# Fitting a minibinder to a halobacterial transcriptional regulator

This site asks a binder to handle greasy and polar chemistry side by side. The target, a transcriptional regulator from Halobacteria (possibly just one domain of it), offers hydrophobic side chains on its strands, flanked by charges of both signs and by glycine-rich loops with exposed backbone. Covering the nonpolar surface also displaces water from polar neighbours, which then need new partners.

Every structure here is a model, and each effect on binding is a prediction from evaluating the modelled interface, not a measurement.

Target sequence: MANEKERNPNRNEDTGQYSAGYTPDDALDALRELGGTAGTAEVGEQMGCARRTAYNKLKELYETNRIDSREVGSSRLWMLIDDKE

Starting minibinder, 93 residues: SRDEELARRLLRLFRALMERPRSKVSADDILFVALRLAYGPDIRGFYRAYKEVDEEAVELAKKVQEALMAGDDRKFEEYAEAFFRRLRELRSR

Modelled complex:
């Protein structure tokens, strides 16, 4: 059985973070759960965060070449690019 | 069925993309997205299919696009299911 290192070394330093607790990997996981192709709003719903938060994380994934995107109408579609996931 | 599941997924996706009315979703957008959903992570299969999709599938994508623009979810799902059925038929010869 393992504890978080913050809990073991000194105190439970794990303080709740406001809306800034989301990561690009959270958005990547959400995109995978949605089947690998999704809009920003769907990713946000899956993550449980605001659309703008989801957009920022997806954009980071795109800018680091971890996902792809395409403009559809006036909206942005996000897509996995790996054949093997 | 898988075709029905894909059709419902496609509708949910375009509903999310169309949060505000937009004038420029094309039949090619429908085709692209539908094939992405059908192929999932198989990106090479997707590109091959996108270049080789037949005229009947293209006509169904046009009908899906028209239903989307009309806000007719029932016809959207009907034509999308037919599209995915046609795609499955083509893949099985």
């Amino acid at each position: 059985m393992a504890n978080e290192k913050e809990r073991n070394p000194n105190r439970n330093e794990d303080t709740g973070q406001y809306s800034a607790g989301y990561t690009p990997d959270d958005a990547l996981d959400a995109l995978r759960e949605l089947g690998g192709t999704a809009g920003t709003a769907e990713v946000g719903e899956q993550m449980g965060c605001a659309r703008r938060t989801a957009y920022n994380k997806l954009k980071e994934l795109y800018e680091t070449n971890r996902i792809d995107s395409r403009e559809v109408g006036s909206s942005r579609l996000w897509m996995l690019i790996d054949d093997k996931e | 069925s898988r075709d029905e599941e894909l059709a419902r997924r496609l509708l949910r996706l375009f509903r999310a993309l169309m949060e505000r009315p937009r004038s420029k979703v094309s039949a090619d957008d429908i085709l692209f997205v539908a094939l992405r959903l059908a192929y999932g992570p198989d990106i090479r299969g997707f590109y091959r299919a996108y270049k080789e999709v037949d005229e009947e599938a293209v006509e169904l994508a046009k009908k899906v696009q028209e239903a989307l623009m009309a806000g007719d979810d029932r016809k959207f799902e009907e034509y999308a299911e037919a599209f995915f059925r046609r795609l499955r038929e083509l893949r099985s010869r």

In the starting model, the binder's first helix lays L13, F14 and L17 across target A38, V72, S75 and L77, while its R9 pairs with target E42. In the following loop, binder E19 pairs with target R51. The second helix sets D28 and D29 against target R70, with F32 and R36 over target M79.

Each trial makes one or more replacements in the incumbent, the best design up to that point, and is compared with it. Residues belong to the binder unless labelled as the target's.

## Trial 1: A16S

A16S, in the first helix, is predicted to improve binding. The alanine rests against target E42, whereas the serine only grazes target A41. A small hydroxyl may suit this polar edge better than a methyl group, but no new hydrogen bond appears, so the contacts leave the gain unexplained. S16 is carried forward.

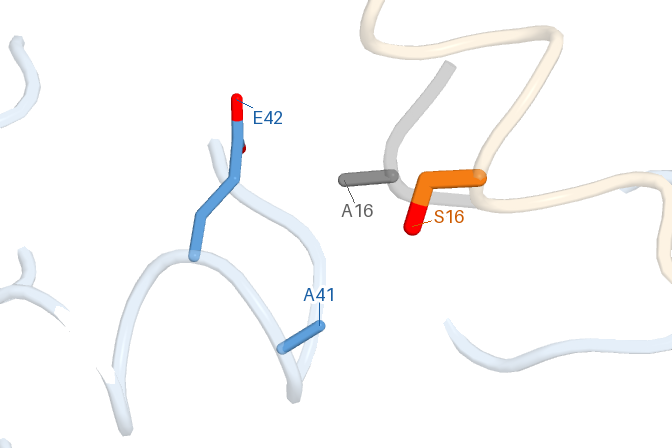
A16S near target A41 and E42, with the old side chain gray, the new one orange and the target's residues blue. In every panel, a dashed line is a polar contact in that particular model; the text follows the consensus of the predictions, so the two can differ.

## Trial 2: F14M/R20D

With F14M in the first helix and R20D in the following loop, predicted affinity rises. F14 lies against target V72, which methionine only brushes. R20 has little contact with target S74, but D20 forms a backbone hydrogen bond with it.

Nearby, S23 gains a hydrogen bond to target S74 and F32 reaches target L77, while L17 loses its backbone bond to target S75 and L37 eases off target T37. The loop may be seating better, though neither replacement can be credited separately. Both join the incumbent.

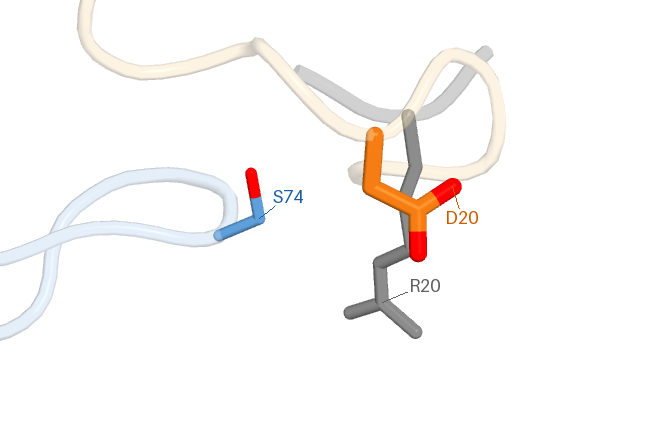
R20D beside target S74.

## Trial 3: F83L

F83L, in the fifth helix, leaves predicted affinity about the same. Neither side chain keeps in contact with the target. L17 recovers its backbone hydrogen bond to target S75, with no evident benefit, and the incumbent stays as it is.

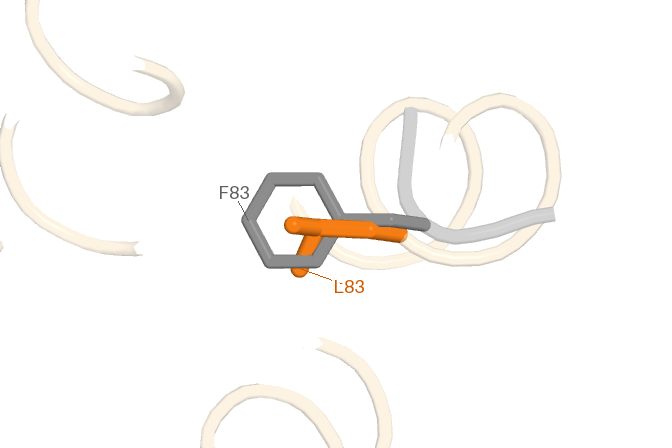
F83L, with no target residue close enough to draw.

## Trial 4: E19Q/R36T

The loop replacement E19Q, together with R36T in the second helix, is predicted to impair binding severely. Glutamine gives up the salt bridge to target R51 and the backbone hydrogen bond to target S74.

In the incumbent, R36 lies along target T37 and M79, hydrogen bonding to T37 and to the backbone of target G36 and L80. Threonine keeps only the T37 interactions and is presumably too short for the rest. Binder D42 also ends up near the like-charged target D82. The blame cannot be divided, and the incumbent stands.

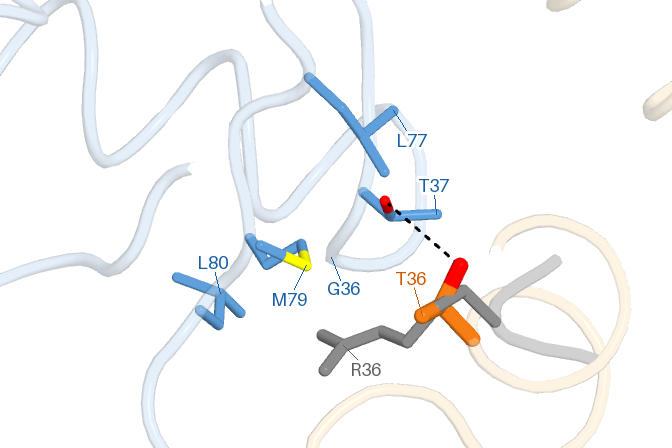
R36T with target G36, T37, L77, M79 and L80.

## Trial 5: R36K/L37Y

Predicted affinity is far lower with R36K/L37Y, neighbours in the second helix. Lysine preserves the positive charge and still lies against target T37 and M79, but the arginine's hydrogen bonds disappear. A compact amine probably cannot span acceptors the way a broad guanidinium group can.

Y37 only skims target T37 and E42, adding bulk for little return, and L17 loses contact with target L77. Either replacement could contribute, and neither is kept.

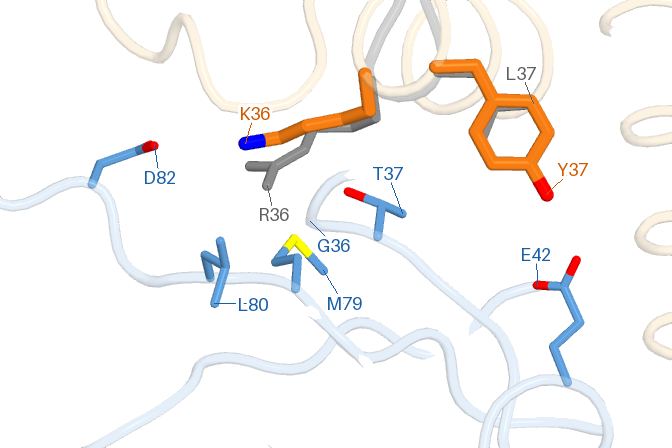
R36K and L37Y with target G36, T37, E42, M79, L80 and D82.

## Trial 6: R9V/F32L

R9V/F32L, changing the first and second helices, is expected to hurt badly. In the incumbent, R9 forms a salt bridge with target E42 and hydrogen bonds to the backbone of target L34 and T37, while F32 covers target R70, L77 and M79.

Valine cannot supply those polar interactions, and leucine lacks the ring's broad face. The variant cannot be placed reliably on the target, however, so these are chemical inferences only. The pair is dropped.

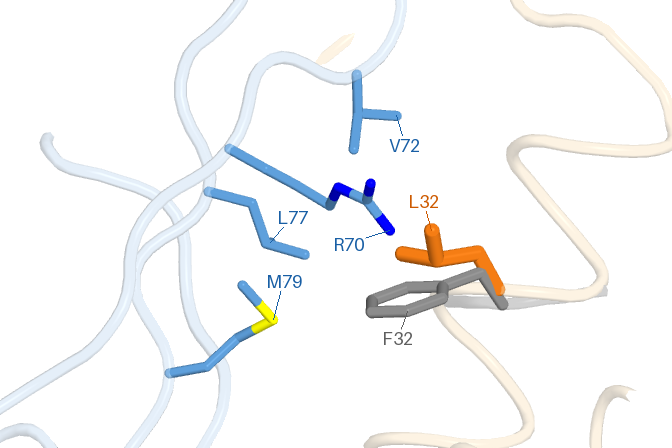
F32L with target R70, V72, L77 and M79.

## Trial 7: E19I/R44K

E19I in the loop and R44K in the third helix are predicted to be tolerated, with little net change. Isoleucine loses the salt bridge to target R51 but retains the backbone hydrogen bond to target S74. Position 44 trades a glancing contact with target D82 for one with target K84.

The salt bridge therefore looks dispensable, perhaps because water competes well for exposed charges. The incumbent is unchanged.

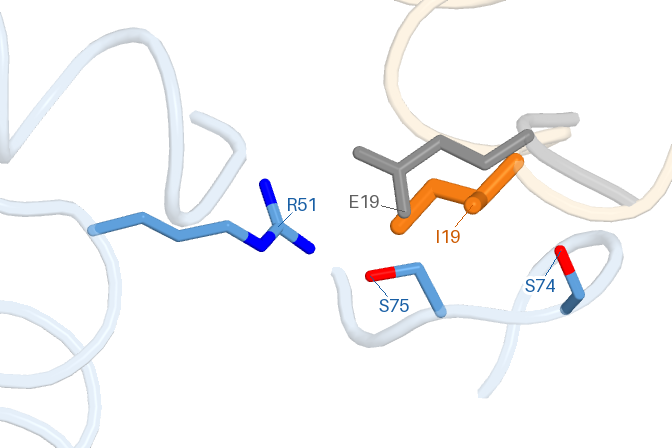
E19I with target R51, S74 and S75.

## Trial 8: L13E/L37P

Predicted affinity falls steeply with L13E in the first helix and L37P in the second. No trustworthy bound arrangement emerges, so the new contacts are unknown.

L13 normally sits on target L77, where a carboxylate would probably be costly to bury. L37 makes little contact with the target, but proline lacks the backbone NH that a helix needs and could distort the segment carrying F32 and R36. Either might suffice, and both are discarded.

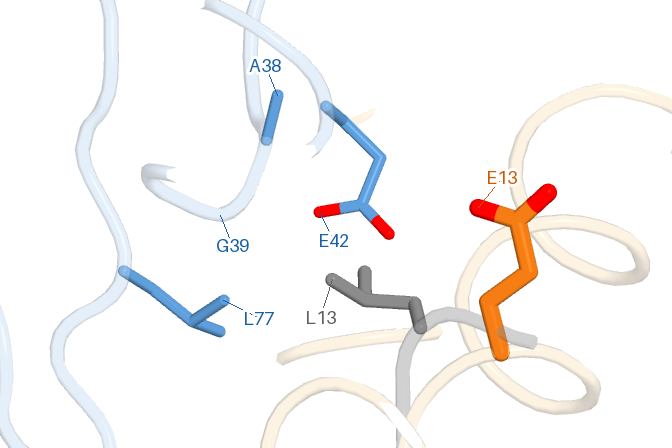
L13E with target A38, G39, E42 and L77.

## Trial 9: L10F/F83L

Combining L10F in the first helix with F83L in the fifth is predicted to be advantageous. Neither position has a lasting target contact before or after. The changes at the interface are losses: S23's hydrogen bond to target S74 and D29's contact with target V72.

The contacts thus do not explain the result. F83L alone made no clear difference, which points to L10F or the combination, possibly through packing inside the binder. Both are carried forward.

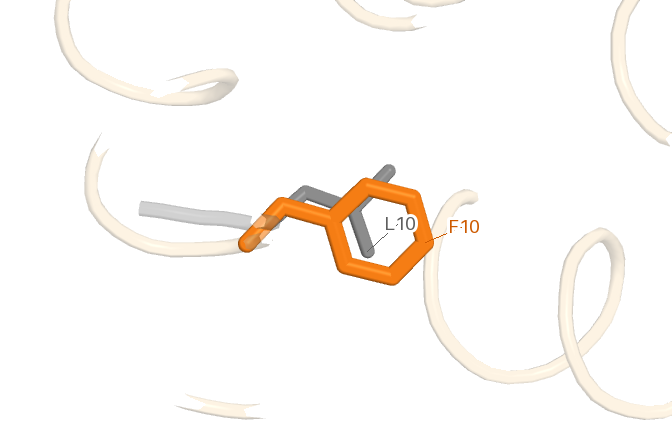
L10F, with no target residue near enough to show.

## Trial 10: R9E/Y50W

R9E in the first helix plus Y50W in the third is predicted to impair binding. Glutamate loses R9's salt bridge to target E42 and its hydrogen bonds to the backbone of target L34 and T37. That makes chemical sense, since a carboxylate offers no donor to carbonyls and repels another acid.

Tryptophan, like tyrosine, only grazes target R70. S16 gains a hydrogen bond to target E42, but D28 loses its salt bridge to target R70. The charge reversal is the likelier cause, though it is not isolated. The incumbent remains.

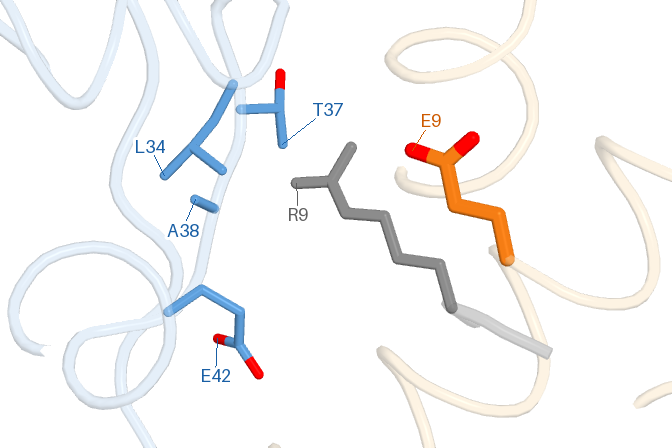
R9E with target L34, T37, A38 and E42.

## Trial 11: L17D/E19A

L17D/E19A, where the first helix runs into the loop, is predicted to be very damaging. L17 nestles against target V72, S75 and L77 and makes backbone hydrogen bonds with target S74 and S75. Aspartate exchanges all this for a salt bridge to target R51.

A19 has no persistent contact, and D20 loses its backbone bond to target S74. A new ion pair seems a poor substitute for hydrophobic cover and a well-seated loop. Neither replacement is retained.

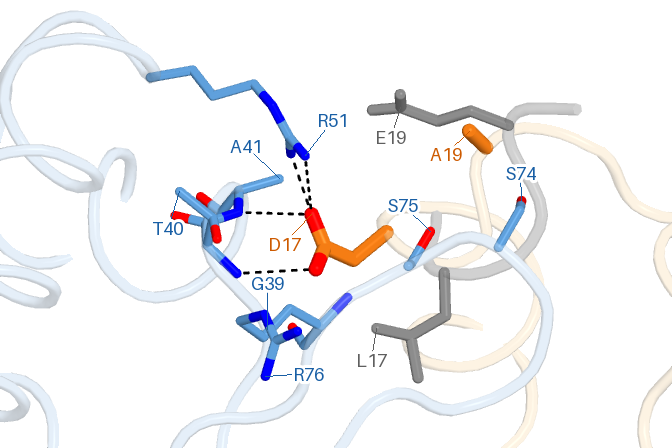
L17D and E19A with target G39, T40, A41, R51, S74, S75 and R76.

## Trial 12: D20Q/R36Y

With D20Q in the loop and R36Y in the second helix, predicted affinity is much lower. Tyrosine retains the contacts with target T37 and M79 and the hydrogen bonds to the backbone of target G36 and L80, but loses the bond to T37.

Q20 no longer bonds to target S74, and L17 loses its backbone bonds to target S74 and S75. New contacts from L13, S16 and S23 apparently cannot compensate. The incumbent holds.

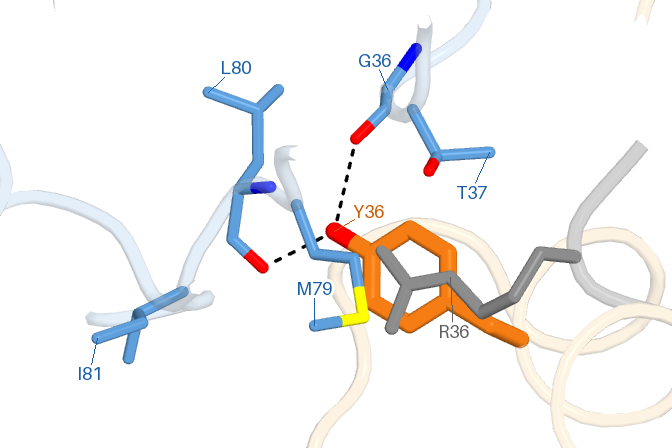
R36Y with target G36, T37, M79, L80 and I81.

## Trial 13: R36Y

R36Y on its own is expected to hurt greatly. The ring lies against target T37, M79 and L80 and bonds to the L80 backbone, but the hydrogen bonds to target G36 and T37 are gone.

The disturbance spreads: R9 loses its links to target T37 and E42, and L17 loses its backbone pairing with target S74. This isolates position 36 as important, and suggests that arginine's flexible reach helps seat the surrounding interface. R36 stays.

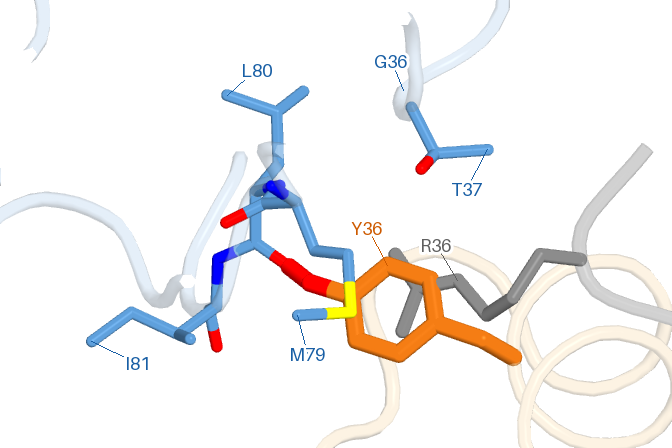
R36Y among target G36, T37, M79, L80 and I81.

## Trial 14: D29Y/L37F

D29Y/L37F, both in the second helix, makes predicted affinity fall sharply. Y29 trades the salt bridge to target R70 for nonpolar contact with target R70 and V72 and a hydrogen bond to the backbone of target E71. F37 presses against target T37 and L77, where leucine had only slight contact with T37.

Meanwhile, L17 loses its backbone bonds to target S74 and S75. The larger rings may shift the binder out of register, so their added contact comes at a price. The incumbent is kept.

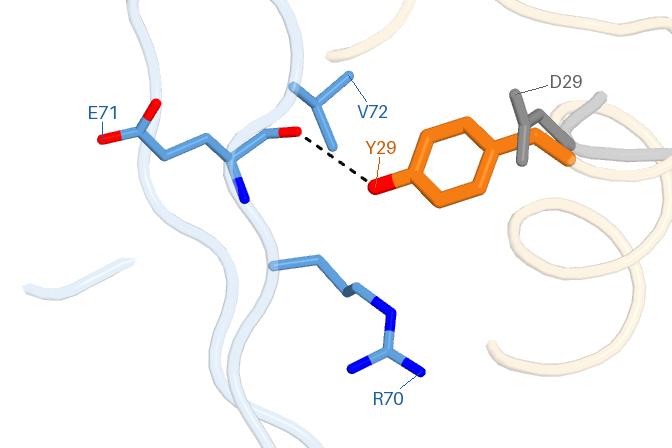
D29Y with target R70, E71 and V72, the old binder overlaid on the new pose.

## Trial 15: M18V/R36K

The loop replacement M18V, paired with R36K, is predicted to be damaging. Valine loses methionine's light touch on target G73 and S74. Lysine again lies along target T37 and M79 without arginine's hydrogen bonds.

R9 also loses its bond to the backbone of target L34, and L17 its bonds to target S74. Positive charge alone appears insufficient at position 36, although M18V may share responsibility. Neither is adopted.

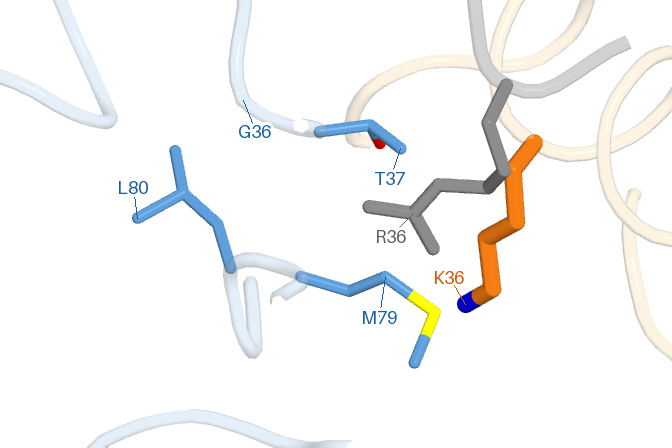
R36K with target G36, T37, M79 and L80.

## Trial 16: L13Q/R36E

L13Q/R36E, in the first and second helices, is predicted to impair binding heavily. The complex is too uncertain to assign contacts. Glutamine would bring a polar amide to target L77, and glutamate would face backbone carbonyls that arginine can donate to. Both are plausible mismatches, and the incumbent stands.

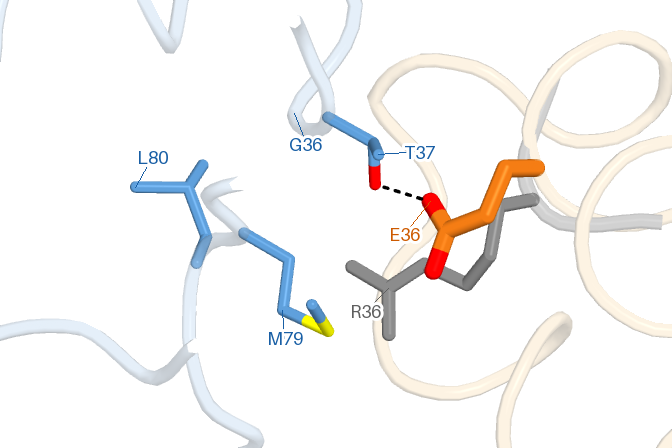
R36E with target G36, T37, M79 and L80.

## Trial 17: D20K/K24Q

Predicted affinity is essentially unchanged by the loop replacements D20K/K24Q. Lysine keeps the backbone hydrogen bond to target S74 and also leans against that residue. Position 24 only brushes target G73 either way.

S23 swaps its packing against target S74 for a hydrogen bond, and L17 loses contact with target L77. Since reversing the charge is tolerated here, backbone placement probably matters more than charge at position 20. The incumbent carries on.

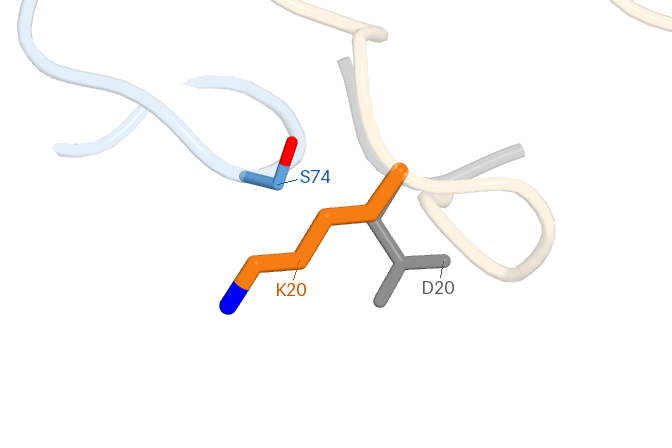
D20K beside target S74.

## Trial 18: D29Q/R36M

D29Q/R36M, in the second helix, is expected to hurt substantially. Glutamine touches target V72 but forfeits the salt bridge to target R70. Methionine mimics arginine's aliphatic stem against target T37 and M79, with none of its hydrogen bonds.

R9's bond to target L34 and L17's bonds to target S74 also vanish. Nonpolar contact seems unable to replace these polar interactions, though the replacements cannot be separated. Both are dropped.

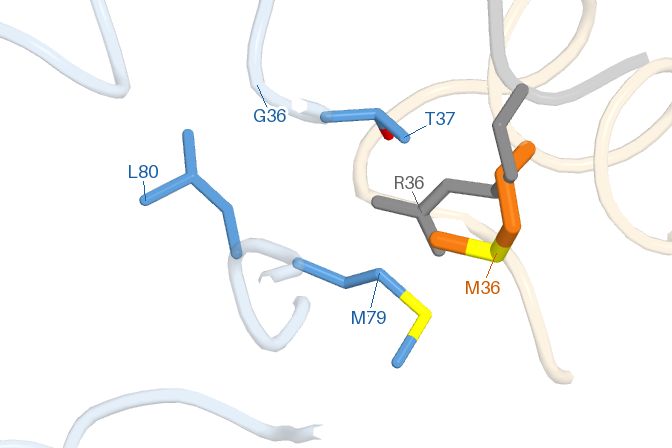
R36M with target G36, T37, M79 and L80.

## What this target wants from a binder

The best design overall comes from trial 9 and carries L10F/F14M/A16S/R20D/F83L. Its predicted affinity is far higher than that of the start, and its interface is modelled with confidence.

Final sequence: SRDEELARRFLRLMRSLMEDPRSKVSADDILFVALRLAYGPDIRGFYRAYKEVDEEAVELAKKVQEALMAGDDRKFEEYAEALFRRLRELRSR

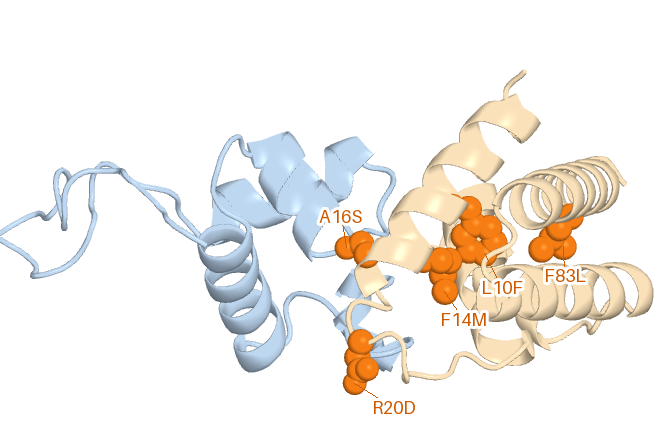
The whole final complex, target pale blue and binder pale orange, with side chains that differ from the start as orange spheres.

The predictions favor arginine at binder position 36, with its stem over target T37 and M79 and its hydrogen bonds reaching target G36, T37 and L80. Every variant that replaces it has lower predicted affinity, although only tyrosine is tested alone. With evidence from paired replacements only, they also favor R9 facing target E42 and the nearby backbone, and an acid at position 29, alongside D28, facing target R70.

Between these polar anchors, the favored surface is hydrophobic: L13, L17, F32 and V33 cover the patch formed by target V72, L77 and M79. Backbone hydrogen bonds from positions 17, 19 and 20 hold the target's S74–S75 turn. Side chains at 19 and 20 have some latitude, and the salt bridge to target R51 appears optional. I43 and R44 add contact around target L80 to D82. The predicted gains come from replacements at the margins of this interface or away from it.

The predictions argue against polar or charged side chains at 13 and 17, acids at 9 and 36, and proline or added aromatic bulk at 37. They also disfavor gaining local contact at the expense of the backbone bonds that seat the binder's loop.